Designing a nanobody against a DUF1659 protein from Aneurinibacillus

A surface built largely from strands, with hydrophobic side chains lying among polar and charged ones, poses a chemical problem: a binder must cover the greasy parts without stranding polar groups away from water. Here a nanobody faces such a site on the DUF1659 domain-containing protein from Aneurinibacillus. All structures and outcomes below are computed, and none has been confirmed by experiment.

Target sequence: MSIVTAPESAQLVLVLQDGVDVKGNPRIKRRKLGPIRAAASSQEVYDTASAIASLQSLSFLRAEQVVQTQIEQG

Starting nanobody: QVQLQESGGGLVQAGGSLRLTCALSERISRSSYLGWFRQPPGKEREFVASLLSANDNQHYTDSVKGRFTISRDNAENTLYLQMNSLKTEDTAVYYCAAILNLLDGDNPTYDYWGQGTQVTVSS

A model of the two together, with the target as the first chain:
């Protein structure tokens, strides 16, 4: 018996800073940019996110790739 | 356990300059968010300046823009506040503070604080 996994989907998320609040804490905003290949390399993900971040005024903090993996008995 | 230690405070005449230093016991990473705060006599602690380590993006309270500069030195694990054109209303205890890792959470707050260094600006 073997367990089989395969990535089913991946979501690209742009994490931004929208200034600071009145107490000086950074305000964090997350934008879901849409599906990407689950097998996309970290460099491809970063390059895509960075390009999109350059089209808007909020400070770019990082890209996140959220991968949902289906795990089943094969 | 993270420790922050301020130094560089003192007595200075209006129009003068001081450079505050904050030594951190933990390595400053690209995920770190660093800040300076101050507590004037008889008032609540207030935000002065902040810096994102990853890209040096900086924020300042309006009353210090153009006079104060926040900066850091990762090799020395040190945060700085250069204070120029000092005014008597800048008199306060100055604190450095840190969020060591911005990777978690939507509402980050400063987790670590120094003990403070006194800055007194005389007319």

Numbering runs sequentially along each chain, without an antibody scheme, and residues belong to the nanobody unless marked as the target's. Each step modifies the template, meaning the best design so far.

What follows from N55T in CDR2 and L103T in CDR3, where N55 grazes target F60 and L103 rests against target R62? Predicted affinity is essentially unchanged, and the template stays. T55 still grazes F60, while T103 only brushes R62, suggesting that the leucine's contact with this arginine contributes little.

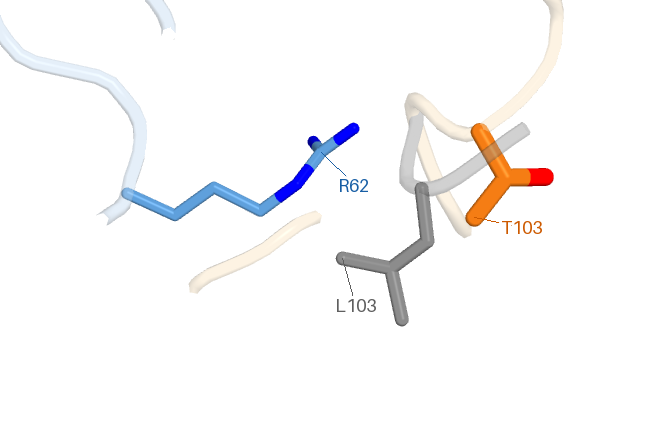
L103T beside target R62, with the old side chain gray, the new one orange and the target blue. The close-ups each come from a single predicted structure, whose polar contacts are dashed; the text counts only contacts that most of the models share.

How does S50R fare, replacing a CDR2 serine in light contact with target V20? The calculation disfavors it. No reliable binding arrangement emerges, so new contacts are unknown, but a long, charged arginine may not fit where serine does.

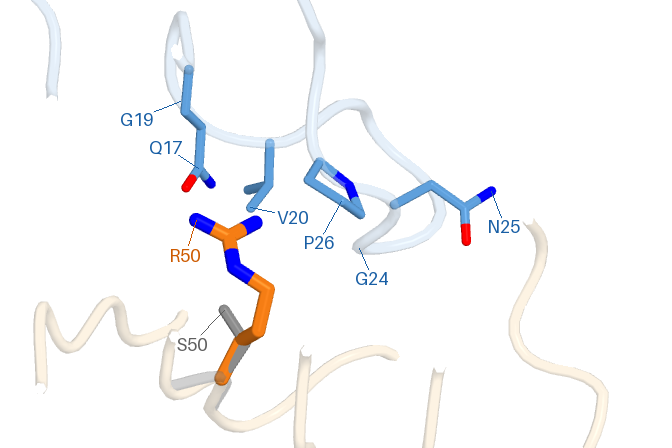
S50R overlaid on the earlier pose, with target Q17, G19, V20, G24, N25 and P26.

What does D104R do at a CDR3 position with no consistent target contact? It is expected to enhance affinity and joins the template. R104 only skims target R62, but L102 gains contact with target P26, and L103 moves from target R62 to L61. The benefit may come from a loop rearrangement that pairs these leucines with hydrophobic partners.

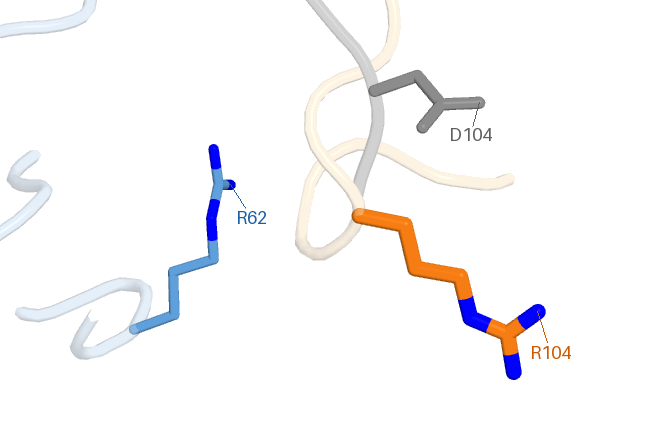
D104R near target R62, with the earlier binder overlaid on the variant's pose.

In CDR3, G105 lies at the edge of target R62 and P108 sits against target P26 and I28, so what comes of G105Q with P108W? The predicted effect is negative. Q105 brushes target R30, R62 and E64, while W108 keeps I28 and trades P26 for target L61 and R62. L102 and L103 lose their newly gained contacts, so added bulk or altered backbone preferences probably disturb the loop.

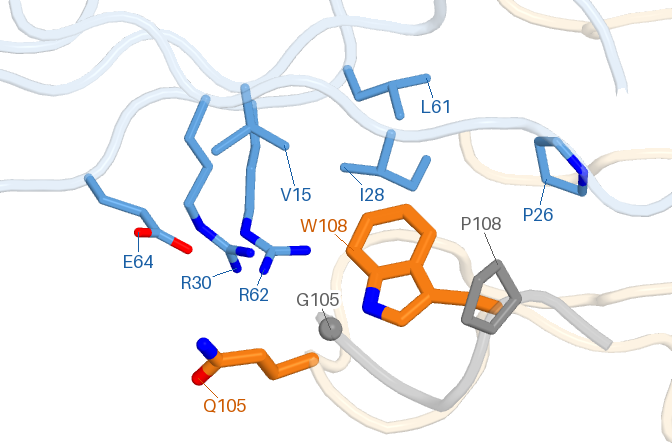
G105Q and P108W among target P26, I28, R30, L61, R62 and E64.

What happens with A54L in CDR2 and T109R in CDR3, given that A54 has no stable partner and T109 leans on target N25? The calculation favors the pair, and both carry forward. L54 lightly meets target F60 and R109 stays against N25, although F37 and Y110 lose packing with target G24 and N25, respectively. The longer side chains may cover more surface, but neither can be credited alone.

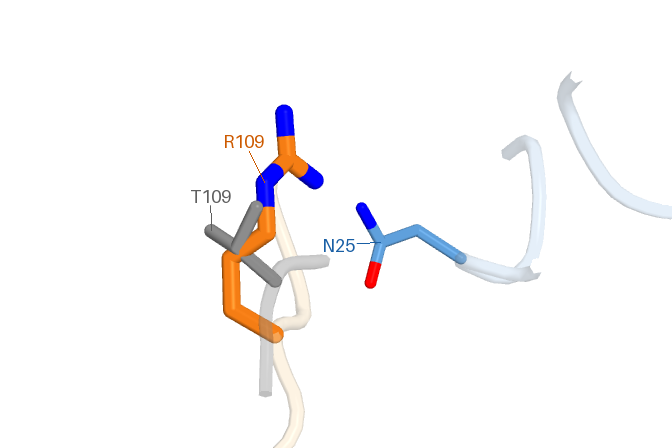
T109R beside target N25.

Y33 in CDR1 hydrogen-bonds to target Q17 and lies against both Q17 and P26, so how does Y33D compare? It is expected to reduce affinity. D33 keeps the hydrogen bond but loses the packing. N57 also loses its bond to target S59, while F47 and L54 pick up target K23 and S59, respectively. The aromatic ring seems to supply something that a hydrogen bond alone cannot.

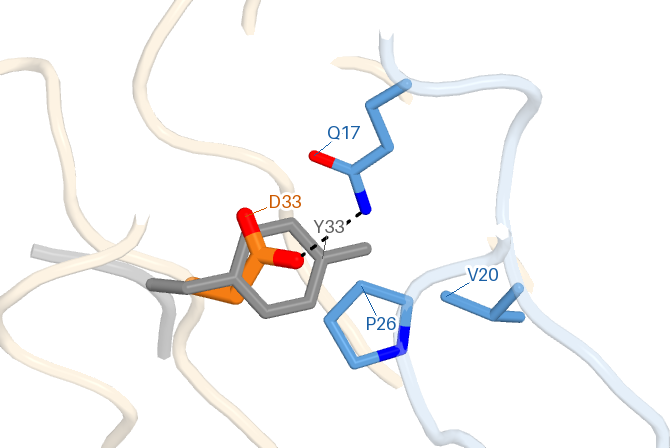
Y33D with target Q17, V20 and P26.

What about S50K with L52R in CDR2, where S50 grazes target V20 and L52 lightly contacts target Q17, S59 and L61? The predicted effect is strongly negative. The nanobody cannot be placed with confidence. As with S50R, a long cationic side chain may be hard to accommodate, though this step does not separate the two replacements.

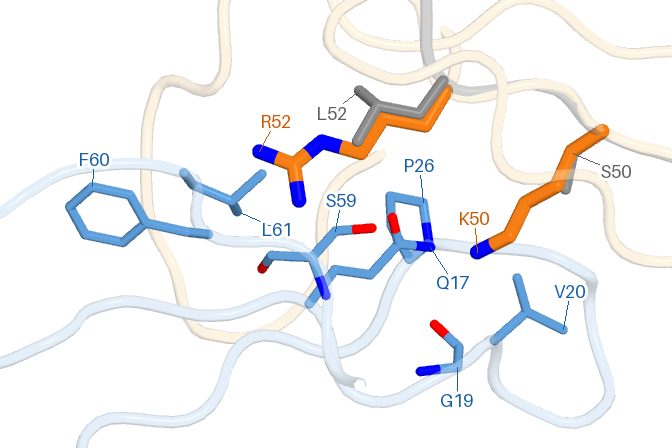
S50K and L52R overlaid on the earlier pose, near target Q17, V20, S59 and L61.

How does Y33P fare, replacing the tyrosine that engages target Q17 and P26? The calculation strongly disfavors it, and no dependable pose results. Proline offers neither the aromatic surface nor the hydrogen bond that aspartate retains, and it may also distort the CDR1 backbone.

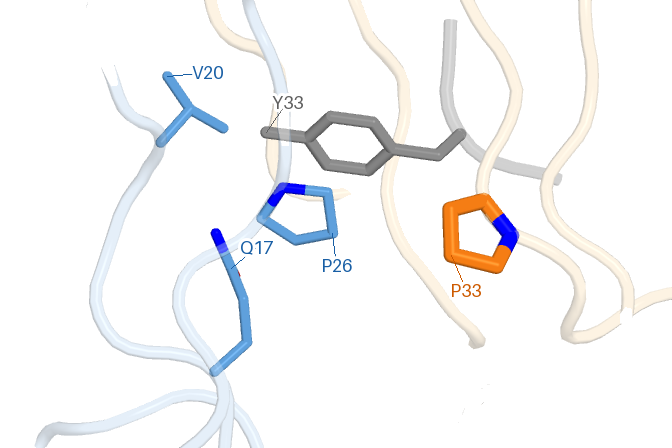
Y33P with target Q17, V20 and P26.

L102 now covers target P26 and L61, and L103 meets L61 while its backbone hydrogen-bonds to target R62, so what do L102P and L103E do? Together they are expected to reduce affinity. Neither new residue holds a target contact, and D106 loses its salt bridge to R62, although F47 gains target K23. The leucines probably anchor CDR3 on a hydrophobic patch that proline and glutamate serve poorly.

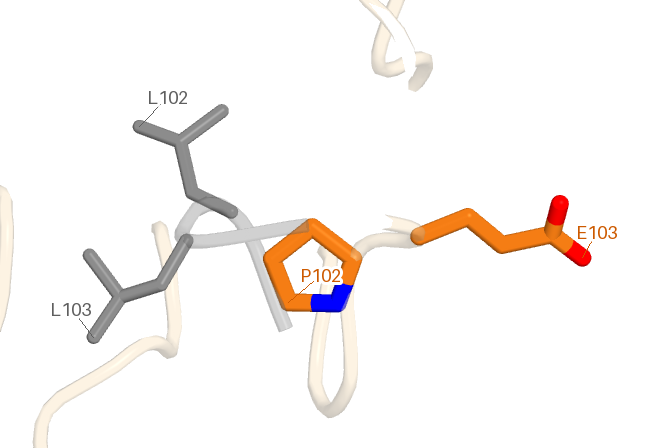
L102P and L103E, with the earlier binder overlaid on the variant's pose and no target residue close enough to draw.

What results from S53V with N55D in CDR2, where S53 lacks a regular contact and N55 now hydrogen-bonds to target S59? The predicted effect is positive, and both enter the template. V53 makes no lasting contact and D55 keeps the same bond, so the contacts do not explain the gain.

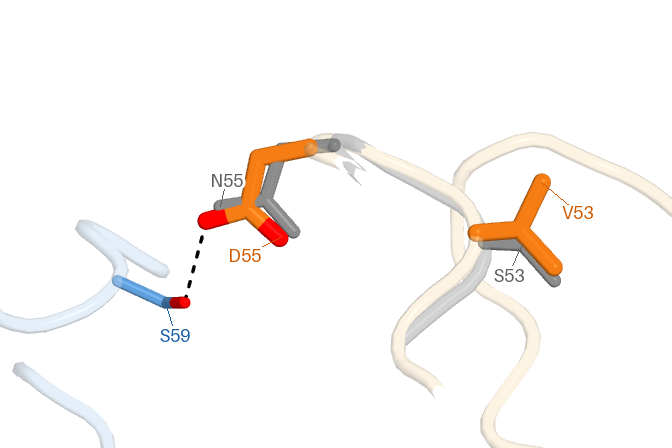
S53V and N55D with target S59.

How does S50R behave alongside N57F, when S50 skims target V20 and N57 in CDR2 hydrogen-bonds to target S59? This pair is expected to reduce affinity sharply. Again no trustworthy pose emerges. Arginine is already disfavored alone, and phenylalanine, whose side chain cannot make that hydrogen bond, may add to the cost.

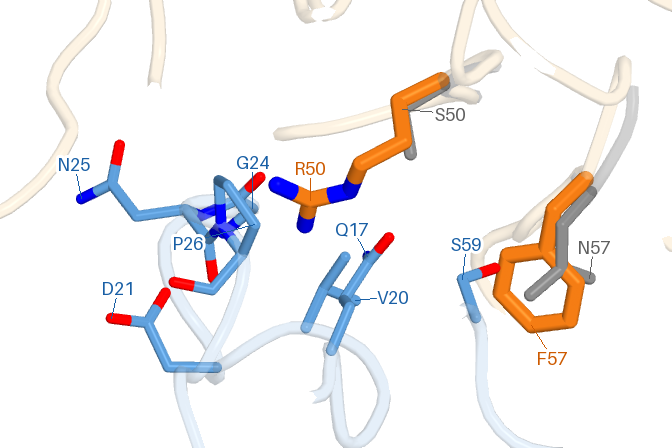
S50R and N57F overlaid on the earlier pose, near target Q17, V20, P26 and S59.

What is the effect of Q58T, at a CDR2 position without a persistent target partner? The calculation is about neutral, and the template keeps Q58. Threonine finds no partner either, suggesting that this side chain matters little to the interface.

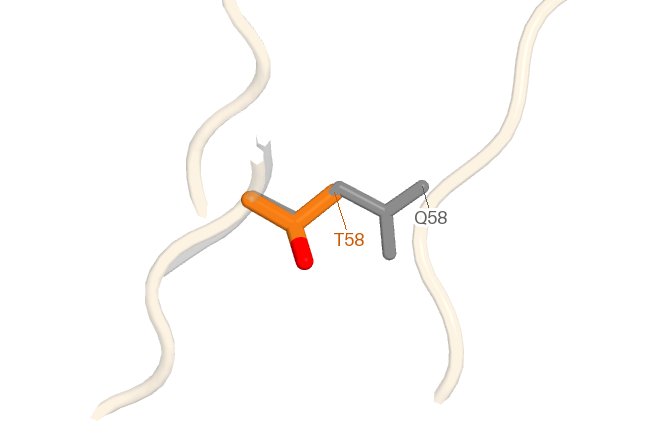
Q58T, with no target residue close enough to draw.

What happens when D55N restores asparagine at the position that hydrogen-bonds to target S59? The predicted effect is negative, even though the bond survives. Because V53 remains, this step isolates an advantage for aspartate. Its charge may strengthen the bond or complement the site's basic residues.

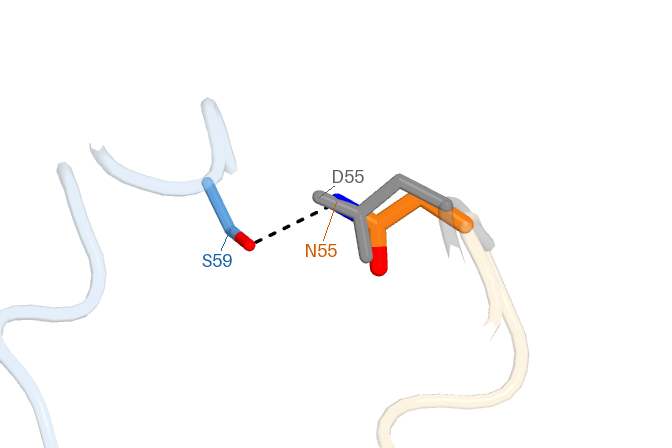
D55N beside target S59.

And what if D55Q puts glutamine in place of that same partner of target S59? The calculation disfavors it heavily. Q55 lies against target S59 and F60 and hydrogen-bonds to the F60 backbone instead, while L52 settles against target L61. These added contacts apparently cannot make up for losing a short, charged partner for S59.

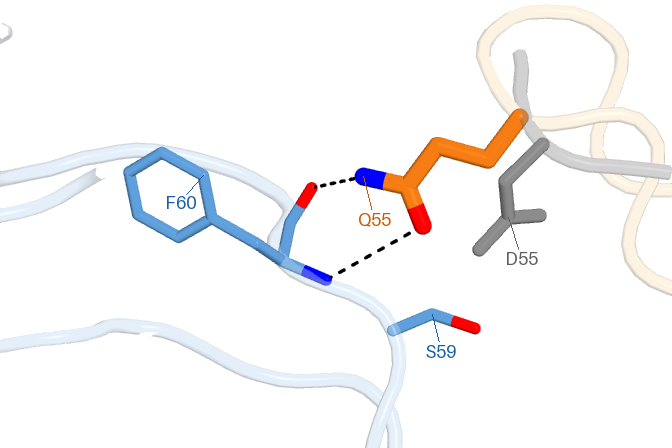
D55Q with target S59 and F60.

What does S32N do at a CDR1 position that has no sustained contact with the target? It is expected to enhance affinity and is kept. N32 has no such contact either, so the reason is unclear, though an influence on the loop carrying Y33 is possible.

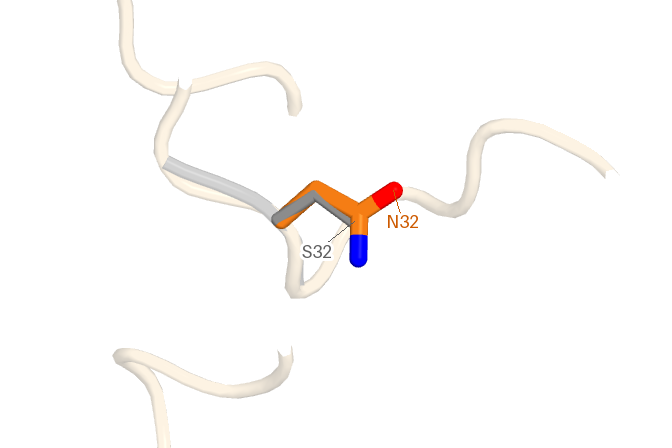
S32N, with no target residue close enough to draw.

How do L52N and R109K fare, where L52 brushes target Q17, S59 and L61 and R109 rests on target N25? The pair is disfavored by the calculation. N52 gains a hydrogen bond to Q17, while K109 only just reaches N25. The new bond may not repay the lost surface contact, but either replacement could be responsible.

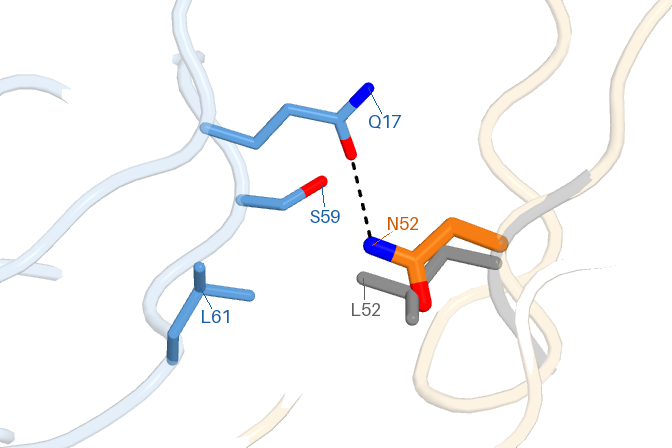
L52N with target Q17, S59 and L61.

The best design overall carries S32N, S53V, A54L, N55D, D104R and T109R. The calculation strongly favors it over the starting nanobody and models its interface with confidence.

Final sequence: QVQLQESGGGLVQAGGSLRLTCALSERISRSNYLGWFRQPPGKEREFVASLLVLDDNQHYTDSVKGRFTISRDNAENTLYLQMNSLKTEDTAVYYCAAILNLLRGDNPRYDYWGQGTQVTVSS

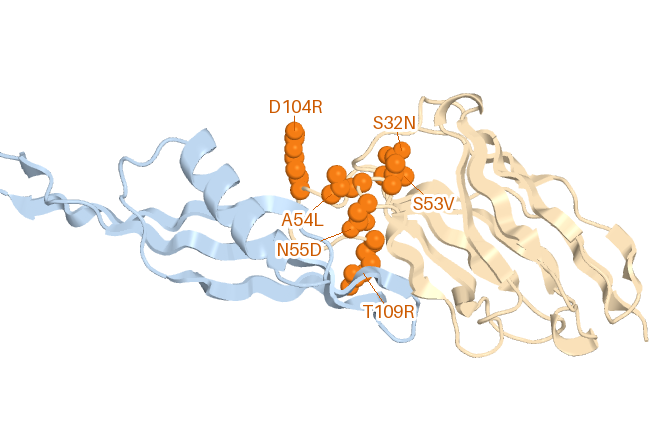
The final complex, with the target pale blue, the nanobody pale orange and side chains that differ from the start as orange spheres.

The predictions favor a binder that covers target P26, I28 and L61 with nonpolar surface, supplied by the Y33 ring and by I99, L102, L103 and P108. Around this patch, Y33 hydrogen-bonds to target Q17, D55 and N57 bond to target S59, and D106 forms salt bridges with target R30 and R62 despite lying near target E64. Position 55 does best with a short acidic side chain. F47 and H59, never varied here, cover target V20, and R109 rests against target N25. R104 and N32 are also favored, probably indirectly.

The predictions argue against long cationic residues at position 50, removing the ring at 33, and amides in place of D55. They also disfavor the paired replacements that remove the L102 and L103 side chains or add bulk at 105 and 108. An extra contact is no guarantee of higher predicted affinity when it displaces an existing one.